How does an antibody grip a surface where greasy side chains lie among charged ones? It must cover the first kind without burying the second unpaired. That is the problem posed by the strands of the copper chaperone PCu(A)C from a Gammaproteobacteria bacterium. All structures and binding outcomes here are computational estimates, and none has been measured.

Target: MKLLKYTVITLVFISDISLANLSLENSWVRAAPMNSTKMSAYGLLKNNTMSSFNLIRIEASGFKNTQIHQSQINKEIMSMKELKNFTIEANSEIELTPGGKHIMLQSPMKIFKIDDSVELLLFFESSYEEKVIRVNAPIKREAP

Starting antibody Fv: VH: EVQLQESGTELVKPGASVKISCKASGYTSNIYDMHWVKQRPEQGLEWIGYIFLYTGTTKYNEKFKVKATLTADQSSSTAYMQLNSLTSEDSAVYFCKRRGWIRTPSRYWGQGTTLTVSS VL: DIELTQSPSSLSASLGGKVTITCKASQDENGFIGWYQHKPGKGPRLLIHYASVLQPGIPSRFRGSGSGRDYSFSISNLEGGDIATYYCLQRGTDWTFGGGTKLEIK

Backbone model:
Amino acid sequence: MKLLKYTVITLVFISDISLANLSLENSWVRAAPMNSTKMSAYGLLKNNTMSSFNLIRIEASGFKNTQIHQSQINKEIMSMKELKNFTIEANSEIELTPGGKHIMLQSPMKIFKIDDSVELLLFFESSYEEKVIRVNAPIKREAP
Amino acid sequence: EVQLQESGTELVKPGASVKISCKASGYTSNIYDMHWVKQRPEQGLEWIGYIFLYTGTTKYNEKFKVKATLTADQSSSTAYMQLNSLTSEDSAVYFCKRRGWIRTPSRYWGQGTTLTVSS
Amino acid sequence: DIELTQSPSSLSASLGGKVTITCKASQDENGFIGWYQHKPGKGPRLLIHYASVLQPGIPSRFRGSGSGRDYSFSISNLEGGDIATYYCLQRGTDWTFGGGTKLEIK
Repeated sequence: MKLLKYTVITLVFISDISLANLSLENSWVRAAPMNSTKMSAYGLLKNNTMSSFNLIRIEASGFKNTQIHQSQINKEIMSMKELKNFTIEANSEIELTPGGKHIMLQSPMKIFKIDDSVELLLFFESSYEEKVIRVNAPIKREAP
Repeated sequence: EVQLQESGTELVKPGASVKISCKASGYTSNIYDMHWVKQRPEQGLEWIGYIFLYTGTTKYNEKFKVKATLTADQSSSTAYMQLNSLTSEDSAVYFCKRRGWIRTPSRYWGQGTTLTVSS
Repeated sequence: DIELTQSPSSLSASLGGKVTITCKASQDENGFIGWYQHKPGKGPRLLIHYASVLQPGIPSRFRGSGSGRDYSFSISNLEGGDIATYYCLQRGTDWTFGGGTKLEIK
């Protein structure tokens, strides 16, 4: 009398769980002449969370002030506008580019050279939580 | 659990200076702002300014830019506010407040420091 | 440079009643208005964030609403523990408080 053995193999597929987070990917700061009063930071801002966040503050090492700006072309004249309230929606991305939105770094307190880095702290707030991210943005002539 | 402990009540003479402390305890990083708020019964609440503990960067309400000096000691997670050239108008309760509105608010406010300026 | 005009400066109401407090901003605030409760001997307590978002642990009888320059805050089913001064707050890089509303309950 043979006992039929059956084995129920339950495959628990542990997929790679992407941590819900905010990030600034491929960040960089454009090199500027020694006497410049402003520099700009760029990158890809990602919100992989289920919540919208407001970017409420930026701190940049070696600079006195920061702002978010939008470049505008009006009748072929380039201008810049400060964005006082900057929201990144749930599950979205925003490119920060030389011709678009960017982080304005004001009043440098030292001379920044190619391959120096600027530490950026980005402060985000939703209705339910506060998040702070830290990135080091290398100084480059062009996008890495 | 984050708690903020302020220095005790002060009785001082006009023209003197005072330094109020606000110590953070519990899990904290130094990557936060400490705000200071003045409370007087007839004038309500007034924002004085903040200090970013990570860098020591400060910002002031223009009304308080000469009156108040904000400093911090990162190693002790303590923020300080010095008030100079005291007058009776400086008699008030002074609160410190960590930026963190999303959490229960009472954990991020100091208990208040009562300053009385009298001759 | 932002001003918040809070009304009324004081009010009196009965237990179980309802009160409404208003806050008018000098500029469009896009909902960046909070509501605080302040009792003597304690630090201020955040009740409402982003004009209408109830904070954890705060009873739903506290409500906020509004947009643009006009914001309101209400308390329903008043309890003795609601005796306090209430403030609206605008916060960006600078903070601006409303003048406060002292609530008494008869």

Numbering is sequential along each chain. Antibody residues are marked heavy or light; all others belong to the target. Each step mutates the current lead, initially the starting antibody.

What happens with glycine in place of heavy Asp33 and threonine in place of heavy Tyr50?

Prediction: A large loss. Heavy Asp33 forms a salt bridge with target Arg57, and heavy Tyr50 rests against the same arginine. The variant cannot be placed reliably, but removing both charge and ring plausibly leaves Arg57 unsupported.

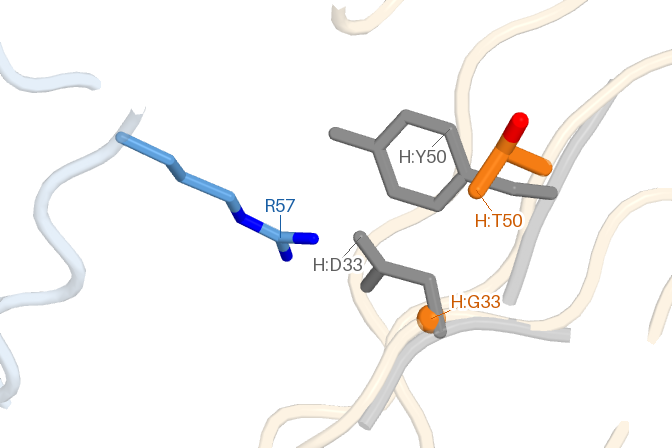
Glycine and threonine in place of heavy Asp33 and Tyr50, overlaid on the earlier pose near Arg57 (old side chains gray, new orange, target blue). Throughout, dashed lines are the polar contacts of just the one model drawn; the text counts only contacts that most of the models share.

What about tyrosine in place of heavy Ile31 and asparagine in place of heavy Phe52?

Prediction: Little change, so the current lead stays. The tyrosine keeps the isoleucine's contact with Val132, gives up Phe123 and hydrogen-bonds to Arg134. The asparagine only grazes Glu59, Leu121 and Phe123, which the phenylalanine covers along with Arg57. New contacts may offset lost packing.

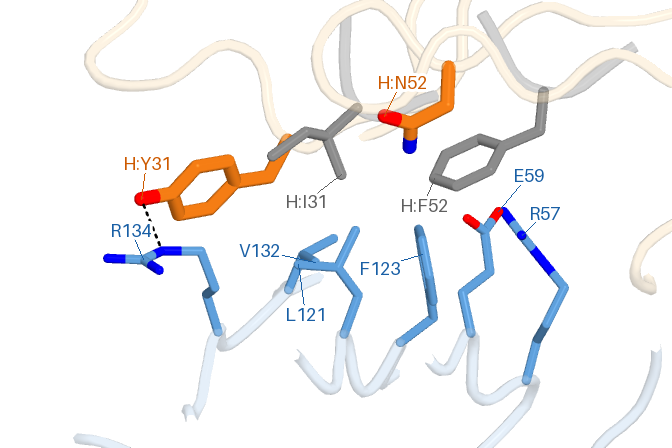
Tyrosine and asparagine in place of heavy Ile31 and Phe52, with Leu121, Phe123 and Arg134.

How does histidine in place of heavy Phe52 fare, with tyrosine in place of light His49?

Prediction: Modelled affinity falls sharply. A polar ring replaces a hydrophobic one over Leu121 and Phe123, while a framework residue at the fringe of Glu125 to Ser127 grows. Without a trustworthy pose, either could be responsible.

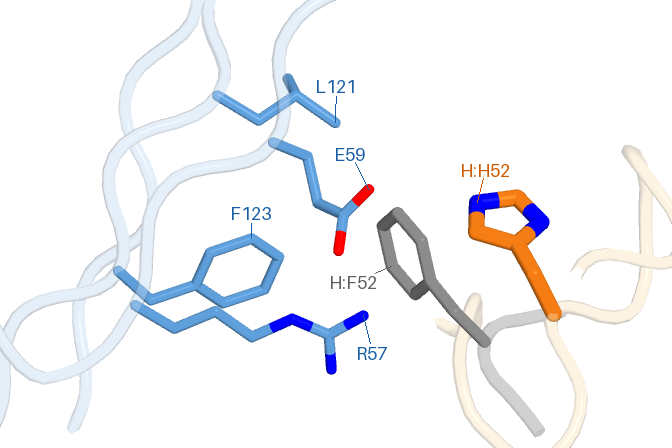
Histidine in place of heavy Phe52, overlaid on the earlier pose near Leu121 and Phe123.

What follows from glutamate in place of light His49 and phenylalanine in place of light Tyr50?

Prediction: A loss, with the pose uncertain. Phenylalanine lacks the hydroxyl that light Tyr50 can offer in its hydrogen bond to Glu125, and the new glutamate may repel that same acid.

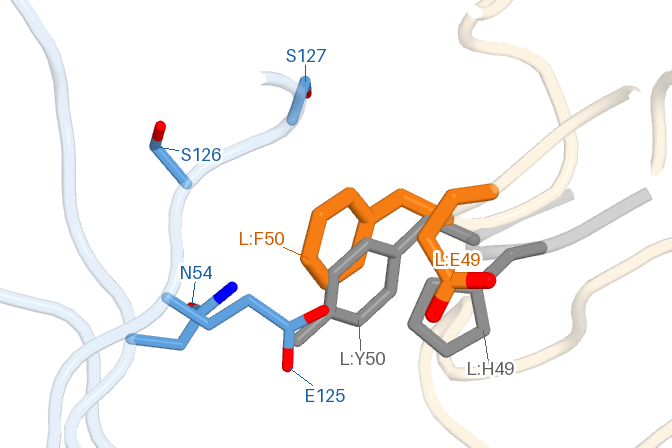
Glutamate and phenylalanine in place of light His49 and Tyr50, with Glu125 to Ser127.

What if tyrosine in place of heavy Ile31 comes with leucine in place of heavy Phe52?

Prediction: A large loss, and no dependable pose. Losing the ring over Leu121 and Phe123 cannot be the whole explanation, since asparagine is tolerated alongside the same tyrosine. The contacts leave this difference unexplained.

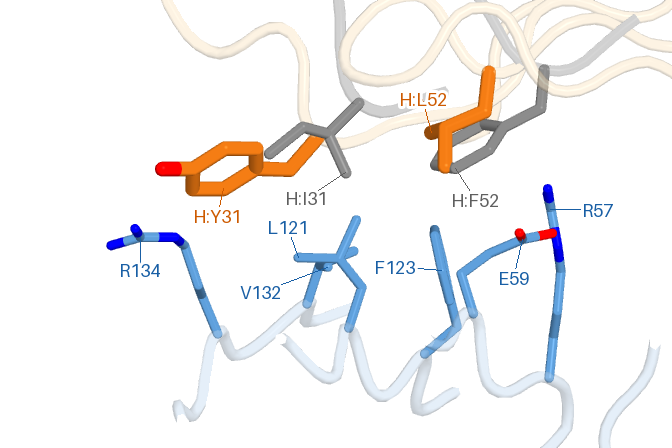
Tyrosine and leucine in place of heavy Ile31 and Phe52, with Leu121, Phe123 and Val132.

What about glycine in place of heavy Asp33 and phenylalanine in place of light Arg91?

Prediction: Computed affinity falls steeply. Each mutation removes a salt-bridge partner, for Arg57 and Glu125 respectively. The pose is unresolved, and the two costs cannot be separated.

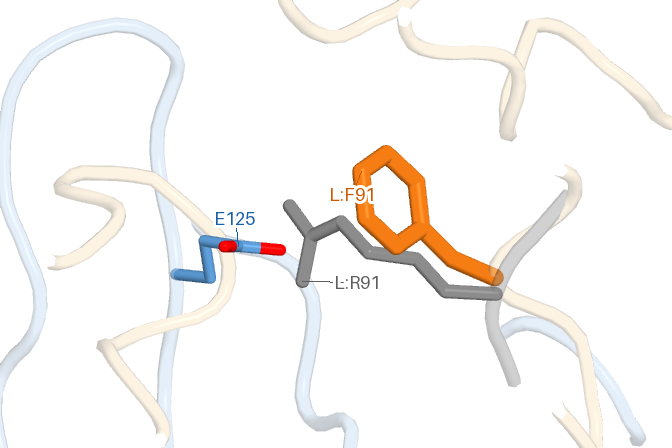
Phenylalanine in place of light Arg91, overlaid on the earlier pose near Glu125.

How do asparagine in place of heavy Asp33 and phenylalanine in place of heavy Tyr54 fare?

Prediction: Another large loss. Both roughly preserve shape, but one removes the charge facing Arg57 and the other the hydroxyl available to Glu119. Although no reliable pose emerges, this suggests that shape alone is insufficient here.

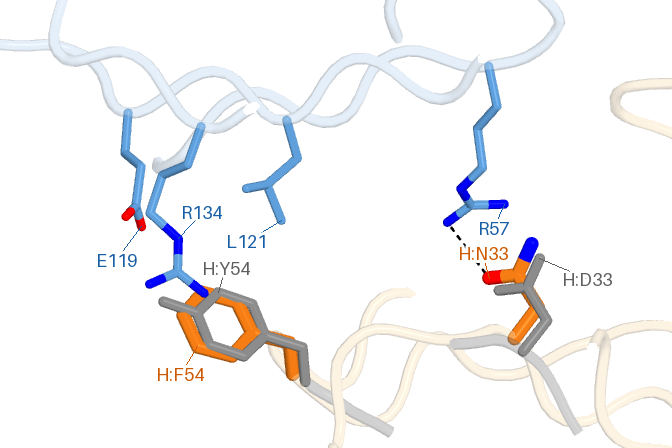
Asparagine and phenylalanine in place of heavy Asp33 and Tyr54, with Arg57 and Glu119.

What comes of arginine in place of heavy Ile31 and threonine in place of heavy Asp33?

Prediction: Expected affinity falls far, and the placement is uncertain. Arg57 again loses its acidic partner, a plausible common cause. Putting a charge where isoleucine meets Phe123 and Val132 may add to the cost.

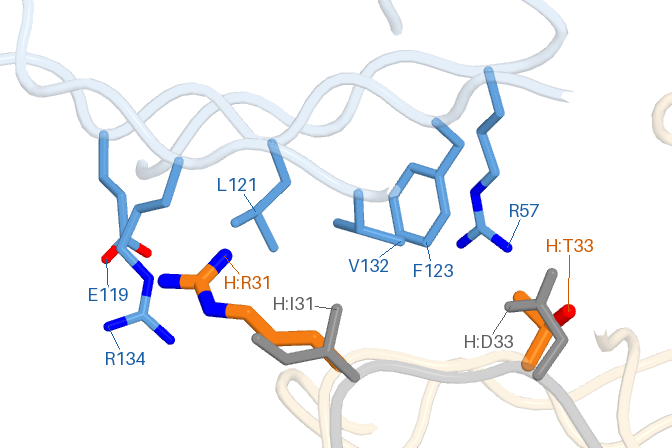
Arginine and threonine in place of heavy Ile31 and Asp33, overlaid on the earlier pose near Arg57, Phe123 and Val132.

What happens with arginine in place of heavy Tyr50 and glutamate in place of heavy Thr57?

Prediction: A loss, leaving the starting antibody as the current lead. The ring against target Arg57 becomes a nearby positive charge, which probably repels it. The glutamate finds no lasting partner, whereas the threonine brushes Glu59.

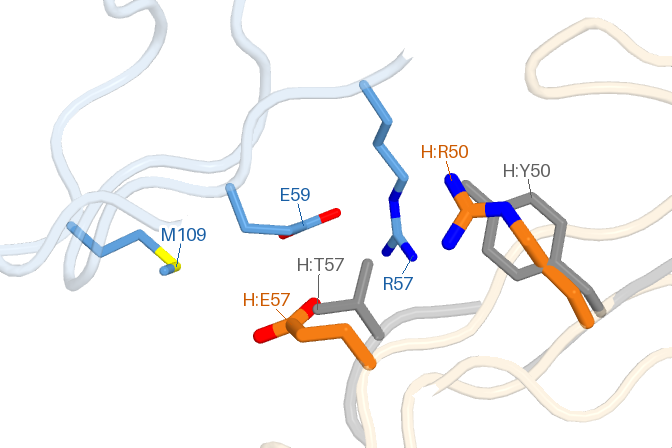
Arginine and glutamate in place of heavy Tyr50 and Thr57, with target Arg57 and Glu59.

What about arginine in place of light Phe32 and tyrosine in place of light Trp95?

Prediction: A gain, and this becomes the current lead. The phenylalanine's packing against Asn54 gives way to a glancing contact with Ile56, while neither residue at light position 95 steadily touches the target. These contacts do not explain the improvement.

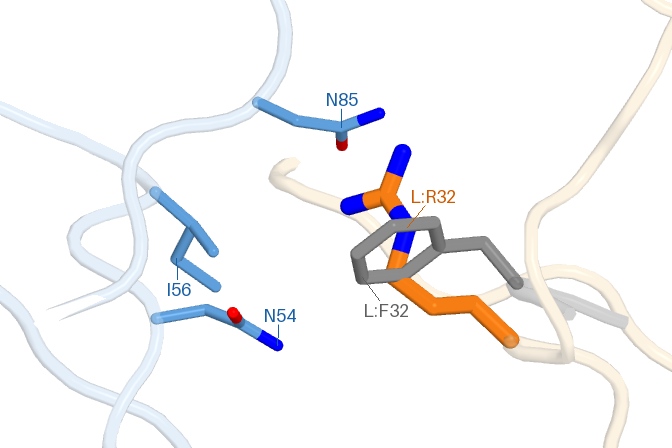
Arginine in place of light Phe32, with Asn54 and Ile56.

How do leucine in place of heavy Ile31 and alanine in place of heavy Gly100 fare?

Prediction: Modelled affinity rises, and both carry forward. Leucine keeps the contact with Val132 and reaches Arg134; alanine skims Glu130, where glycine has no regular contact. Elsewhere, heavy Tyr50 and heavy Thr55 gain hydrogen bonds to Arg57 and Glu59 respectively, while heavy Phe52 loses some packing. The benefit may come from this wider resettling.

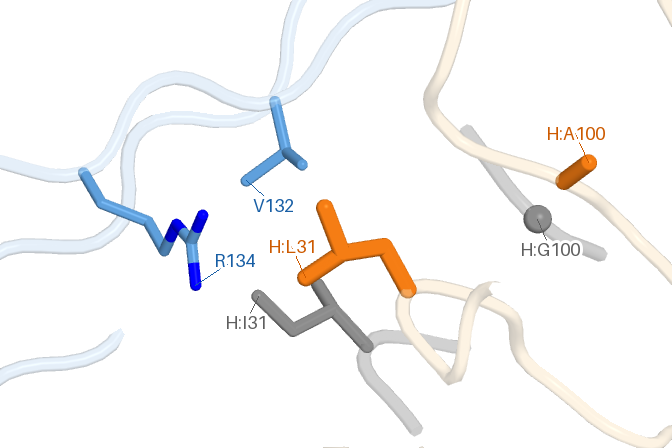
Leucine and alanine in place of heavy Ile31 and Gly100, with Val132 and Arg134.

What follows from proline in place of heavy Ile102, aspartate in place of heavy Arg107 and isoleucine in place of light Glu29?

Prediction: A gain, so all three join the current lead. Heavy Ile102 makes a backbone hydrogen bond with Glu130; proline, which has no backbone NH, instead nestles against Glu130 and Val132. Neighbouring heavy Arg103 gains a backbone hydrogen bond to Glu130, and heavy Phe52 recovers its packing, though heavy Tyr50 loses its hydrogen bond and heavy Leu31 leaves Val132. Proline may stiffen the loop usefully, but the other two mutations could contribute without steadily touching the target.

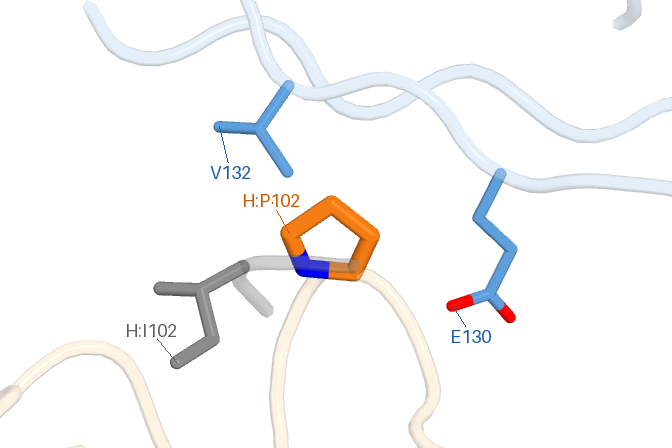
Proline in place of heavy Ile102 near Glu130 and Val132, with the old binder overlaid on the new pose.

What comes of serine in place of heavy Thr57 and asparagine in place of light Gly31?

Prediction: Essentially no change, and neither is kept. Serine retains the hydrogen bond to Glu59 while losing threonine's packing, suggesting that the methyl group is dispensable. Light position 31 has no steady contact either way.

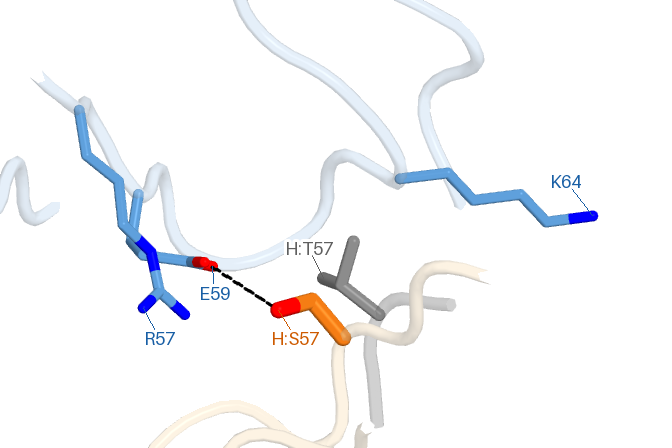
Serine in place of heavy Thr57, with target Arg57, Glu59 and Lys64.

What about lysine in place of light Val53, alanine in place of light Gln55 and glycine in place of light Asp94?

Prediction: Computed affinity holds level, and the current lead stays. None of the replaced residues consistently touches the target in that lead, and the lysine merely brushes Ser127, which may explain the indifference.

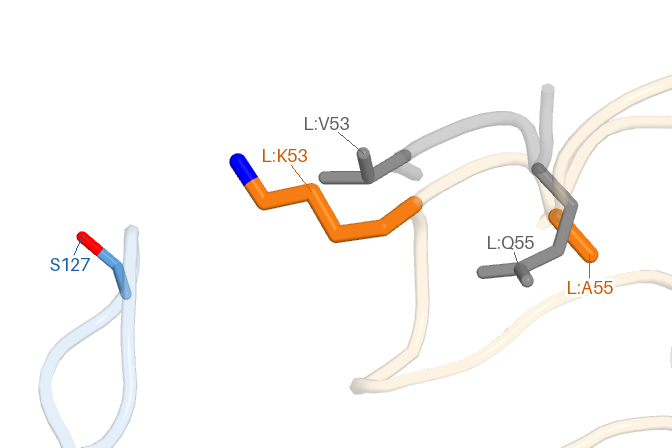
Lysine and alanine in place of light Val53 and Gln55, with Ser127.

What happens with serine in place of heavy Thr57, serine in place of heavy Thr104 and lysine in place of light Val53?

Prediction: No appreciable shift, so none carries forward. The hydrogen bond to Glu59 survives, and heavy position 104 still lacks a steady partner. The lysine gains a hydrogen bond to the backbone of Ser127, perhaps offset by reduced packing from heavy Pro102 and heavy Arg103.

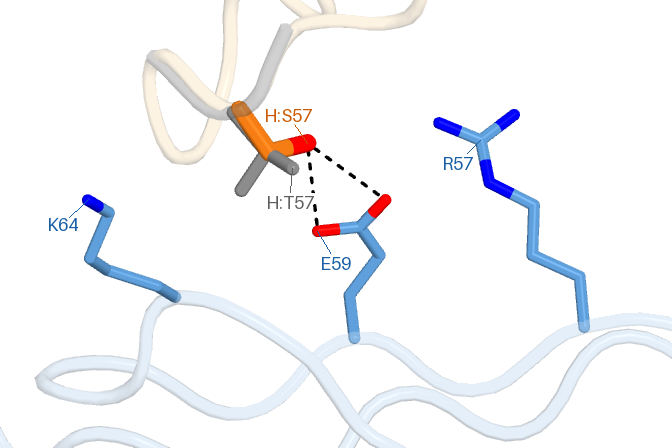
Serine in place of heavy Thr57, shown with target Arg57, Glu59 and Lys64.

The best design is the lead from the twelfth step, with a confidently modelled interface and a large predicted gain over the start. It carries heavy Leu31, Ala100, Pro102 and Asp107, and light Ile29, Arg32 and Tyr95.

Final antibody: VH: EVQLQESGTELVKPGASVKISCKASGYTSNLYDMHWVKQRPEQGLEWIGYIFLYTGTTKYNEKFKVKATLTADQSSSTAYMQLNSLTSEDSAVYFCKRRAWPRTPSDYWGQGTTLTVSS VL: DIELTQSPSSLSASLGGKVTITCKASQDINGRIGWYQHKPGKGPRLLIHYASVLQPGIPSRFRGSGSGRDYSFSISNLEGGDIATYYCLQRGTDYTFGGGTKLEIK

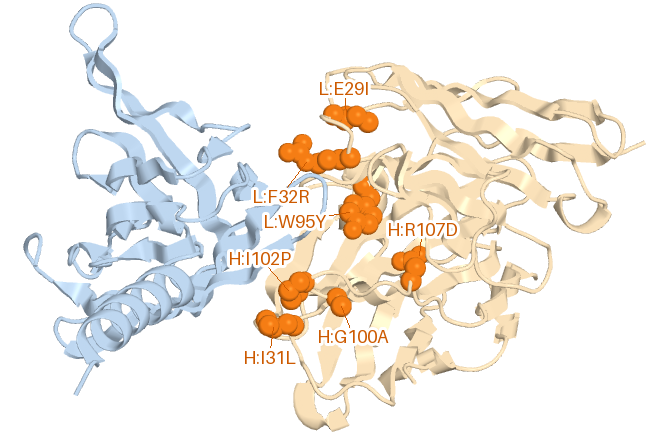
The final complex, with the target pale blue, the antibody pale orange and side chains that differ from the start as orange spheres.

The predictions favor hydrophobic cover bordered by matched charges. Aromatic heavy Phe52 and heavy Trp101, with compact heavy Pro102, cover the patch formed by Ile56, Leu121, Phe123 and Val132. Target Arg57 is best served by an acid at heavy 33 and a ring at heavy 50. The target's acids take hydroxyls or arginines: heavy Tyr54 for Glu119, heavy Thr55 and Thr57 for Glu59, heavy Arg99 and Arg103 for Glu130, and light Tyr50 and Arg32 for Glu125, the latter forming a salt bridge in the final model. Several of these roles rest on the modelled structure alone, and no step changes just one residue.

Serine at heavy 57 and lysine at light 53 appear tolerated. The predictions argue against removing the charge at heavy 33, stripping hydroxyls from hydrogen-bonding tyrosines, placing like charges beside Arg57 or Glu125, or assuming that any hydrophobic side chain can stand in for heavy Phe52.